# Side-chain substitutions in a minibinder for a NIL domain-containing protein

The target was a NIL domain-containing protein from the Chryseobacterium group.

Target sequence: MIYKQETFGNSFVPKPAKEIILEIELNGKIRFDLLLYTIYNHYKISYKIVNAHIEYLNGNNFGNVKLLLKITDDEIDKIENYLGEYKMMSCKIPVLQQKKEAS

Starting binder sequence: QSLAEYVESLINMIRSMLENQADADGEDLDSEAFRKKNKAIFGQMIDAFINSRASGIVEKLDGSEEELEEFSAEFIAAAREAAKEEFPEFFAEQ

Predicted structure:
């Protein structure tokens, strides 16, 4: 019994990204611009802003933002851990998994 | 860094965000489809982004609470005017 040697080239199978909408409640602990910067520059996750309703209160931003993300499960976990460190509420909303963008 | 330089930097950041939105949609920045989809979103997002940027800038500055509050207000006003001039289509809704 010999395991077949699968591969030695490389694993070129790209991990399929799924589209989700991440709804985030800003609670004044993270600035809106810093949130976007951190997602893109620290976690290397591209985003599209789908909706944003944000108020300026006491020098801080509060409100709701929805980001469309094309990410893997590992990347989702990273973002959720980041938000959790600031006790920020978030909700994942699946987007069409079987359908191309309607553009 | 001067007020004008902070405003110019903000405008460049907004331009980059708009270009990324267009690329994500696979559309040209000037296309009618892009403009329709993003007009209301960018109107709300740009104002929130400007306020957030103002907070980020004053965190790095030395000054009294009054001096920082005054700079923040001046920056927000100037940034909104510059953004309306550079991206008028995203500020057109009343």
């Amino acid at each position: 019994m010999i395991y077949k040697q699968e591969t030695f080239g490389n694993s070129f199978v790209p991990k399929p990204a799924k589209e989700i909408i991440l709804e985030i409640e800003l609670n004044g602990k993270i600035r809106f611009d810093l949130l976007l910067y951190t997602i893109y520059n620290h976690y290397k996750i591209s985003y599209k802003i789908v909706n944003a309703h944000i108020e300026y209160l006491n020098g801080n931003n509060f409100g709701n933002v929805k980001l469309l993300l094309k990410i893997t499960d590992d990347e989702i976990d990273k973002i959720e851990n980041y938000l959790g460190e600031y006790k920020m509420m978030s909700c994942k909303i699946p987007v069409l998994q079987q359908k191309k963008e309607a553009s | 860094q001067s007020l004008a330089e902070y405003v110019e930097s903000l405008i460049n950041m907004i331009r980059s965000m708009l270009e990324n939105q267009a690329d994500a949609d696979g559309e040209d920045l000037d296309s009618e489809a892009f403009r329709k989809k993003n007009k209301a979103i960018f109107g709300q997002m740009i104002d929130a982004f400007i306020n957030s940027r103002a907070s980020g800038i004053v965190e790095k500055l030395d000054g009294s609470e009054e001096e920082l509050e005054e700079f923040s207000a001046e920056f927000i006003a100037a940034a909104r005017e510059a953004a309306k001039e550079e991206f008028p289509e995203f500020f057109a809704e009343q």

All structures and changes in binding came from computational prediction of each variant's interface, and none was measured.

## 1. M17Q

The first mutant carried M17Q in binder helix 1, where the methionine only grazed target L36 and I49. Predicted binding was reduced, and the starting design remained the running best. The mutant could not be placed reliably on the target, which left the cause unclear.

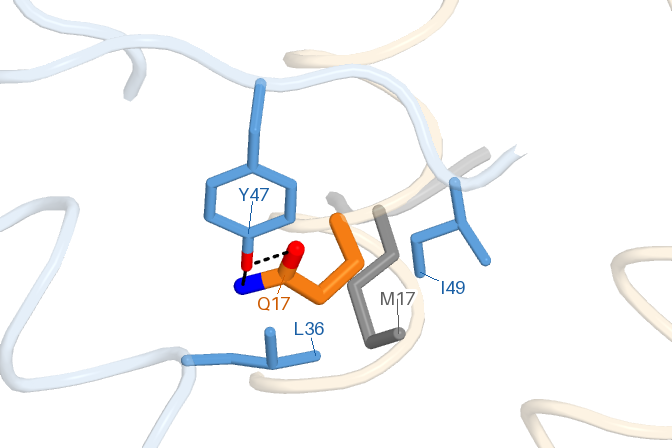
M17Q near target L36, Y47 and I49, with the old side chain in gray, the new one in orange and target residues in blue. These views use one predicted model apiece and draw its polar contacts as dashes; the text goes by what most predictions agree on, which may be fewer bonds.

## 2. A4E and Q21N

A4E and Q21N both lay in helix 1. Binder A4 had no lasting contact with the target, whereas Q21 rested against target K48 and hydrogen-bonded to the backbone of I49. The pair underperformed in silico and was dropped. No dependable complex emerged, and the loss could not be assigned to either substitution.

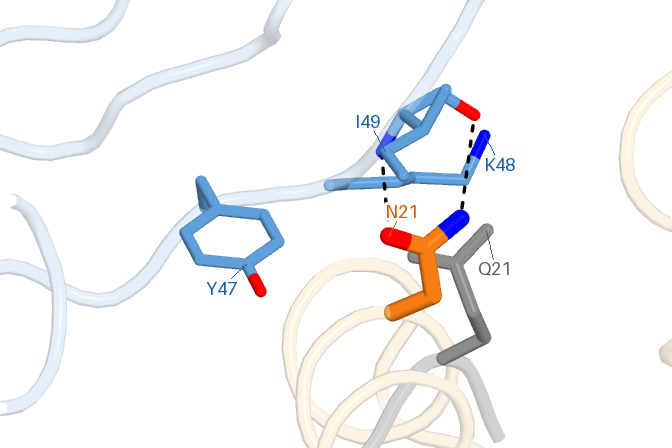
Q21N beside target Y47, K48 and I49.

## 3. S52H

S52H replaced a helix 2 serine that nestled against target F32 and D33, hydrogen-bonding to the backbone of both and to the D33 side chain. Predicted affinity fell sharply, and the binding mode became uncertain. A small hydroxyl can approach a backbone closely, and an imidazole ring probably could not make the same bonds in that space.

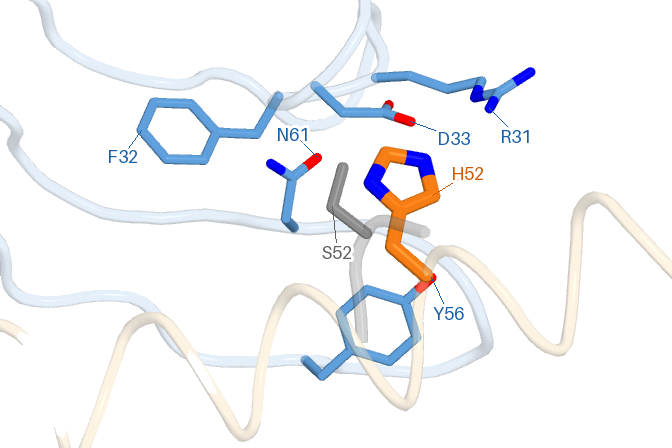
S52H among target R31, F32, D33, Y56 and N61.

## 4. N51G and S52E

N51G removed a helix 2 side chain that touched target Y56, while S52E replaced the serine bonded to target F32 and D33. The predicted effect was negative, with no well-defined complex. Glutamate may have been repelled by D33, and glycine may have loosened the helix, but the two effects were not separated.

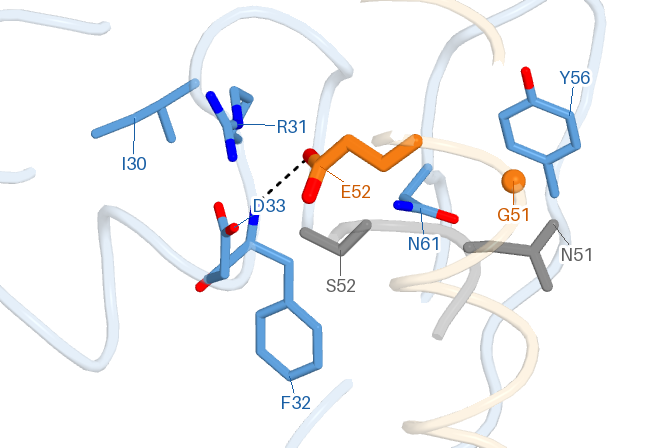
S52E and N51G with target I30, R31, F32, D33, Y56 and N61.

## 5. A24F and N51Y

A24F in helix 1 and N51Y in helix 2 introduced aromatic rings. The alanine had touched only target K48, and the asparagine only target Y56. Predicted binding improved, and the double mutant became the running best.

Binder F24 spread across target S46, Y47, K48, L68, L69 and K70, and its backbone hydrogen-bonded to K70. Binder Y51 stayed against target Y56, and a close approach between the positive charges of binder R53 and target R31 disappeared. The wider surface covered by F24 was a plausible source of the gain, although this mutant did not isolate it.

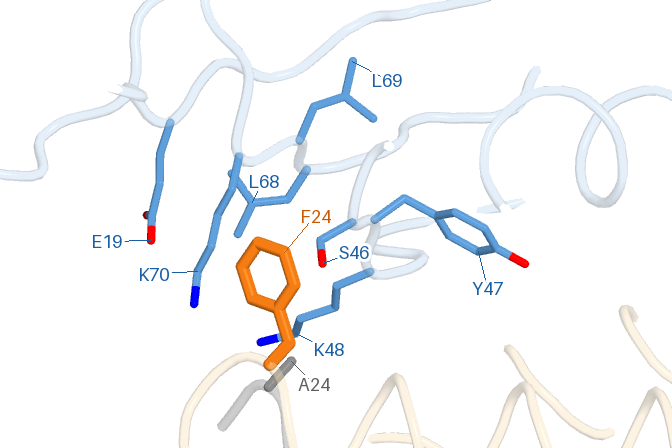
A24F against target E19, S46, Y47, K48, L68, L69 and K70.

## 6. K37M and S52Y

K37M and S52Y both altered helix 2. Binder K37 had sat near the like charge of target K48, and S52 had hydrogen-bonded to target D33. The mutant underperformed badly in silico and had no reliable placement. Removing a repulsion would ordinarily be favorable, so the bulky tyrosine was the likelier cause, though neither substitution was tested alone.

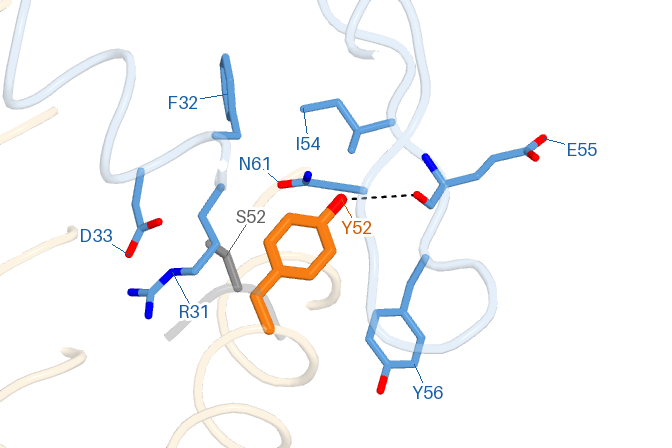
S52Y with target R31, F32, D33, I54, E55, Y56 and N61.

## 7. Q21N

Q21N, now on its own, shortened the helix 1 amide that contacted target K48 and I49 and bonded to the I49 backbone. Predicted binding was essentially unchanged, and the running best kept its glutamine. Asparagine lost the packing against I49 but preserved the K48 contact and the hydrogen bond, which apparently sufficed in this setting.

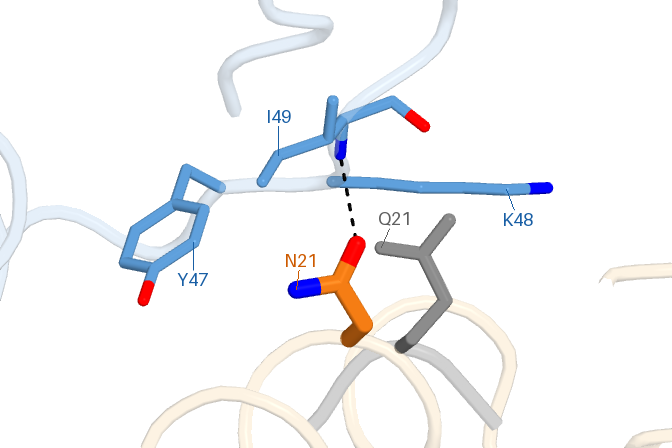
Q21N next to target Y47, K48 and I49.

## 8. F24L and S52T

F24L replaced the ring covering target S46 to K48 and L68 to K70, and S52T added a methyl group to the serine bonded to target D33. Predicted affinity dropped steeply, and no convincing bound arrangement was found. Both substitutions were chemically conservative, yet leucine lacks a flat face and branched threonine suits helices poorly, so either could have contributed.

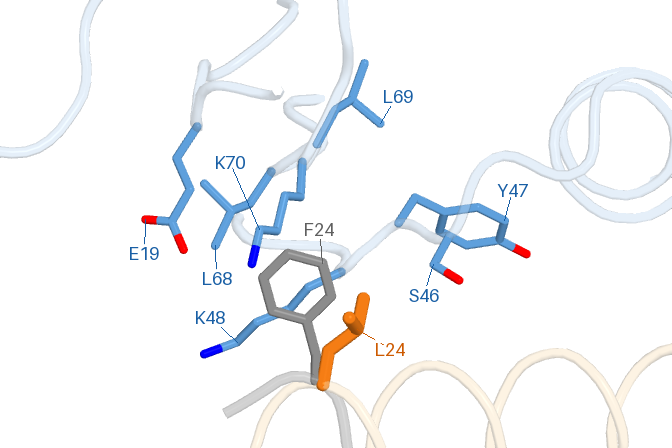
F24L with target E19, S46, Y47, K48, L68, L69 and K70.

## 9. F24L

F24L alone removed the same broadly packed ring while leaving binder S52 intact. Predicted binding was reduced, and phenylalanine stayed. Leucine still reached target S46, Y47 and K48 but lost L68, L69 and K70, suggesting that it was too small to span the patch. The milder decline than in the previous mutant implied that S52T had added a cost of its own.

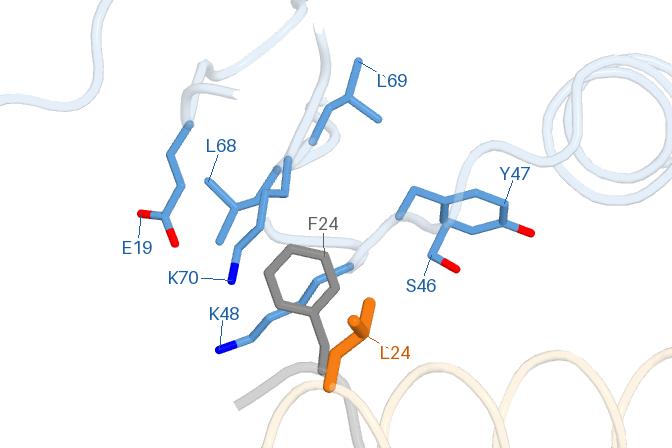
F24L facing target E19, S46, Y47, K48, L68, L69 and K70.

## 10. N20R

N20R lengthened a helix 1 residue that lay against target Y40 and hydrogen-bonded to the backbone of Y47. Predicted affinity rose, and the substitution joined the running best. Arginine kept the Y40 contact and bonded to the Y47 side chain instead, while binder K37 no longer sat close to target K48. A long side chain ending in a flat hydrogen-bond donor probably suited these two tyrosines.

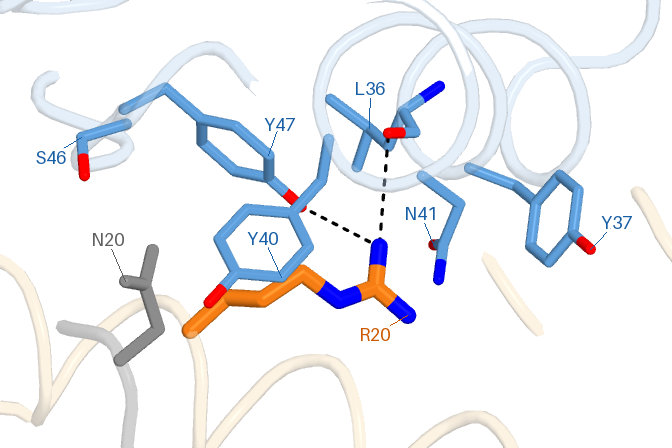
N20R among target L36, Y37, Y40, N41, S46 and Y47.

## 11. D23V and R53K

D23V changed a helix 1 residue with no persistent target contact, and R53K changed the helix 2 arginine that formed a salt bridge with target D33. The predicted effect was strongly negative, leaving the complex poorly defined. Lysine may have lacked the reach and bonding geometry of arginine, or valine may have weakened helix 1; the pairing left this unresolved.

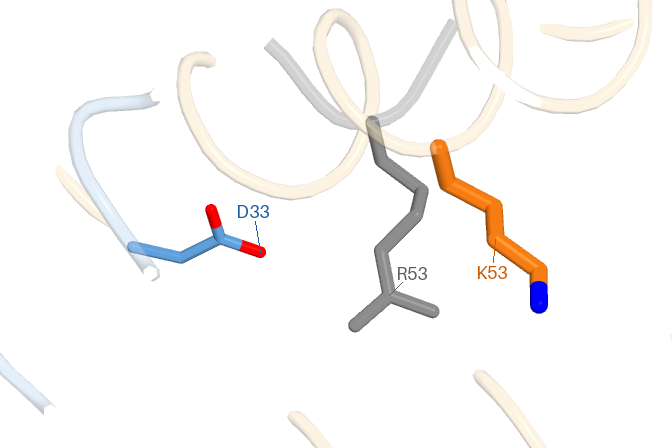
R53K opposite target D33.

## 12. S72L

S72L lay in helix 3, where the serine had no regular partner on the target. The mutant outperformed the running best in silico and replaced it. Leucine reached target Y56, and binder Y51 gained a contact with target E55 and a hydrogen bond from its own backbone to target N61. Binder M45 lost its contacts with target F32 and A52. Added nonpolar cover for the Y56 ring likely outweighed those losses.

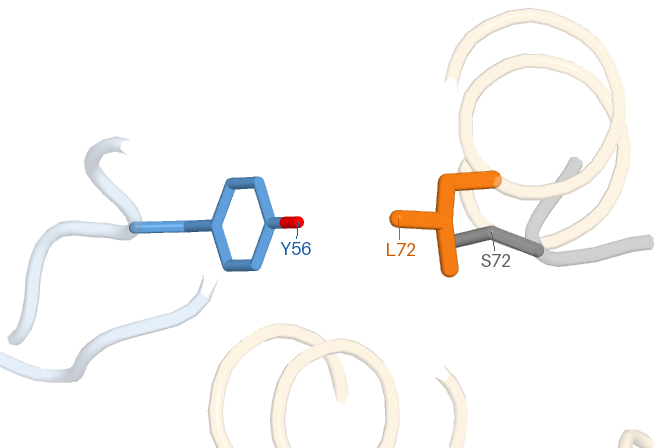
S72L beside target Y56.

## 13. A48M

A48M enlarged a helix 2 alanine that sat against target F32 and I54. Predicted binding stayed about level, and the substitution was not kept. Methionine touched the same two residues, while helix 1 gained some contacts and lost others. The extra bulk seemed to be accommodated without finding any new partner.

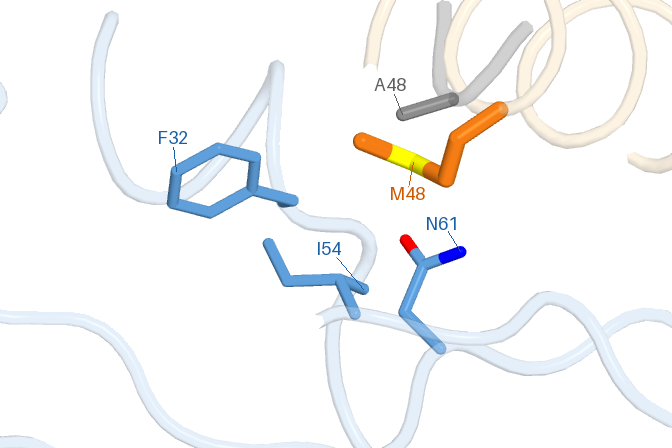
A48M with target F32 and I54, the old binder superimposed on the new pose.

## 14. S52F

S52F replaced the serine that, in the running best, fitted against target F32 and D33 and hydrogen-bonded to both and to N61. Predicted affinity fell. Phenylalanine touched only N61 and made none of those bonds, and binder A48 lost contact with target F32. As with the other replacements here, the site appeared to favor a very small polar group.

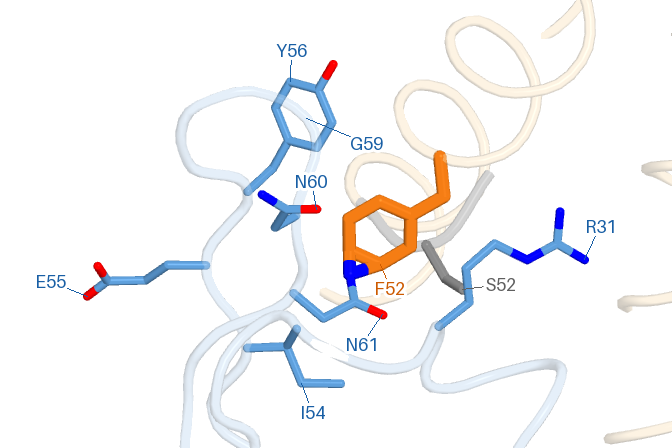
S52F with target R31, I54, E55, Y56, G59, N60 and N61.

## 15. Q21N and S55N

Q21N in helix 1 was combined with S55N in helix 2. Binder Q21 had engaged target K48 and I49, while S55 had touched target R31 and hydrogen-bonded to N61 and the G59 backbone. The combination underperformed in silico.

Binder N21 kept the bond to the target I49 backbone, but N55 merely brushed target R31, G59 and N60, and binder Y51 lost its links to target E55 and N61. Since Q21N had been neutral earlier, the missing serine bonds were the more probable cause, although the background had changed in between.

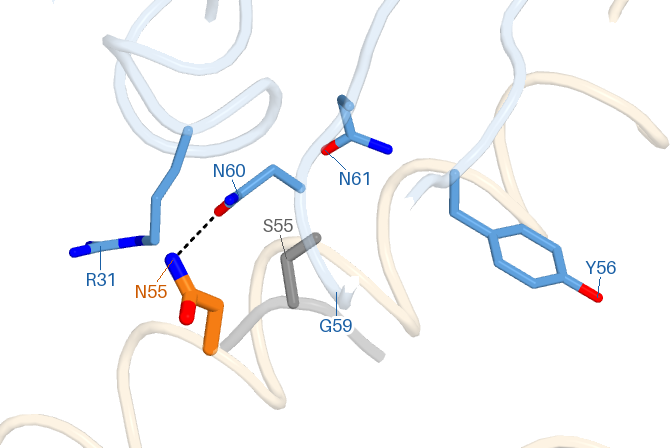
S55N near target R31, Y56, G59, N60 and N61.

## 16. F24G

F24G deleted the helix 1 side chain that covered target S46, Y47, K48, L68 and K70. Predicted binding was greatly reduced. Glycine made no sustained contact, and binder M17 and D25 also lost packing against the target. The decline with leucine and the larger one with glycine suggested that buried surface mattered here, with helix flexibility perhaps adding to the loss.

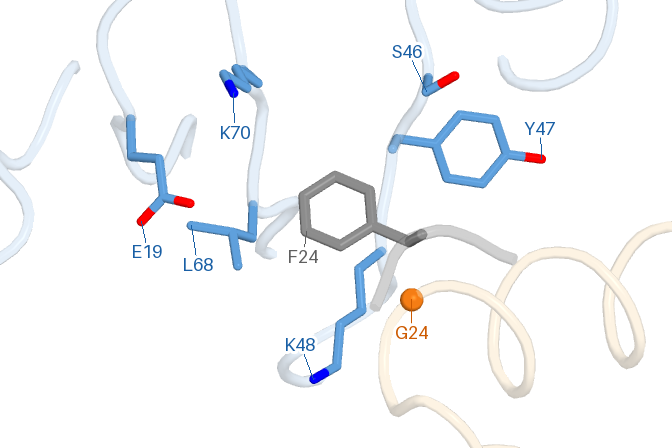
F24G with target E19, S46, Y47, K48, L68 and K70.

## 17. I41R

I41R put a charge in helix 2 where isoleucine had leaned on target V50. Predicted affinity fell by a wide margin. Arginine hydrogen-bonded to the backbone of target I49, but it gave up V50 and lay against the positively charged K48. Binder M17 also lost its contacts with target Y47 and I49, and R20 its bond to Y47. Repulsion and lost nonpolar packing probably cost more than the new bond returned.

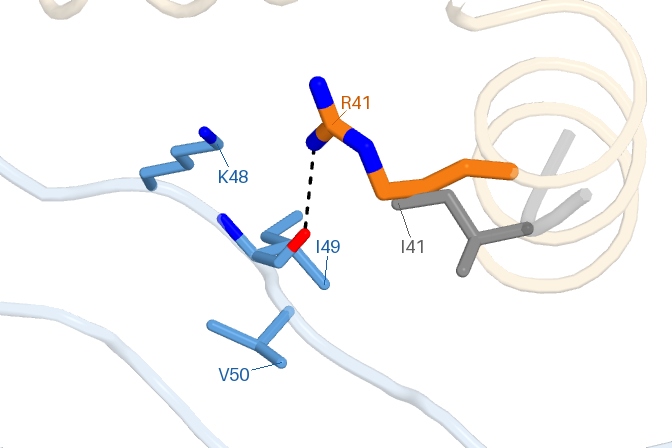
I41R beside target K48, I49 and V50.

## 18. M17Q

M17Q was made again, this time in a binder whose methionine rested against target Y47 and I49. The predicted effect was positive, and the mutant became the running best. Glutamine kept both contacts and added a hydrogen bond to Y47. Elsewhere, binder M13, F24 and Q44 gained contacts with target D33, L69 and N51, respectively.

The same substitution had reduced predicted binding in the starting design. The intervening substitutions, including nearby R20 and F24, may have seated helix 1 so that the amide could find a partner to repay the cost of leaving water.

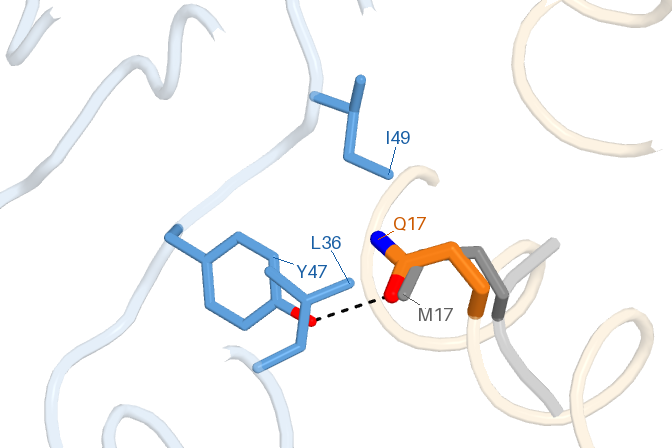
M17Q with target L36, Y47 and I49.

## The resulting design and what the predictions favored

The best design overall carried M17Q, N20R, A24F, N51Y and S72L. It far outperformed the starting design in silico, and its interface was predicted with confidence.

Final binder sequence: QSLAEYVESLINMIRSQLERQADFDGEDLDSEAFRKKNKAIFGQMIDAFIYSRASGIVEKLDGSEEELEEFLAEFIAAAREAAKEEFPEFFAEQ

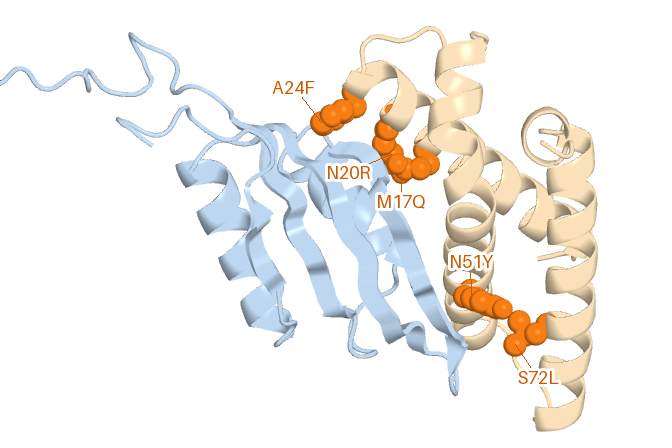
The whole final complex, with the target in pale blue, the binder in pale orange and the side chains that differ from the start as orange spheres.

On binder helix 1, the predictions favored a broad aromatic ring at position 24, spanning target S46 to K48 and L68 to K70. Long hydrogen-bonding side chains at 17 and 20 suited target Y47, although glutamine at 17 was favored only in the later background. An amide at 21 bonded to the target I49 backbone, and binder D25 paired with target K48.

On helix 2, they favored serine at 52 against target F32 and D33, and probably also at 55 beside target G59 and N61. Nonpolar residues at 41, 45, 48 and 49 covered target V50, I49, I54, F32 and L36, though 45 and 49 were never varied. Binder R53 and E59 formed salt bridges with target D33 and R31, respectively. Target Y56 was met by leucine at 72 in helix 3 and by tyrosine at 51, whose own contribution was not isolated.

The substitutions expected to hurt were those that enlarged binder S52, shrank F24 or put a positive charge at 41, next to target K48. Extra bulk at 48 brought no predicted gain.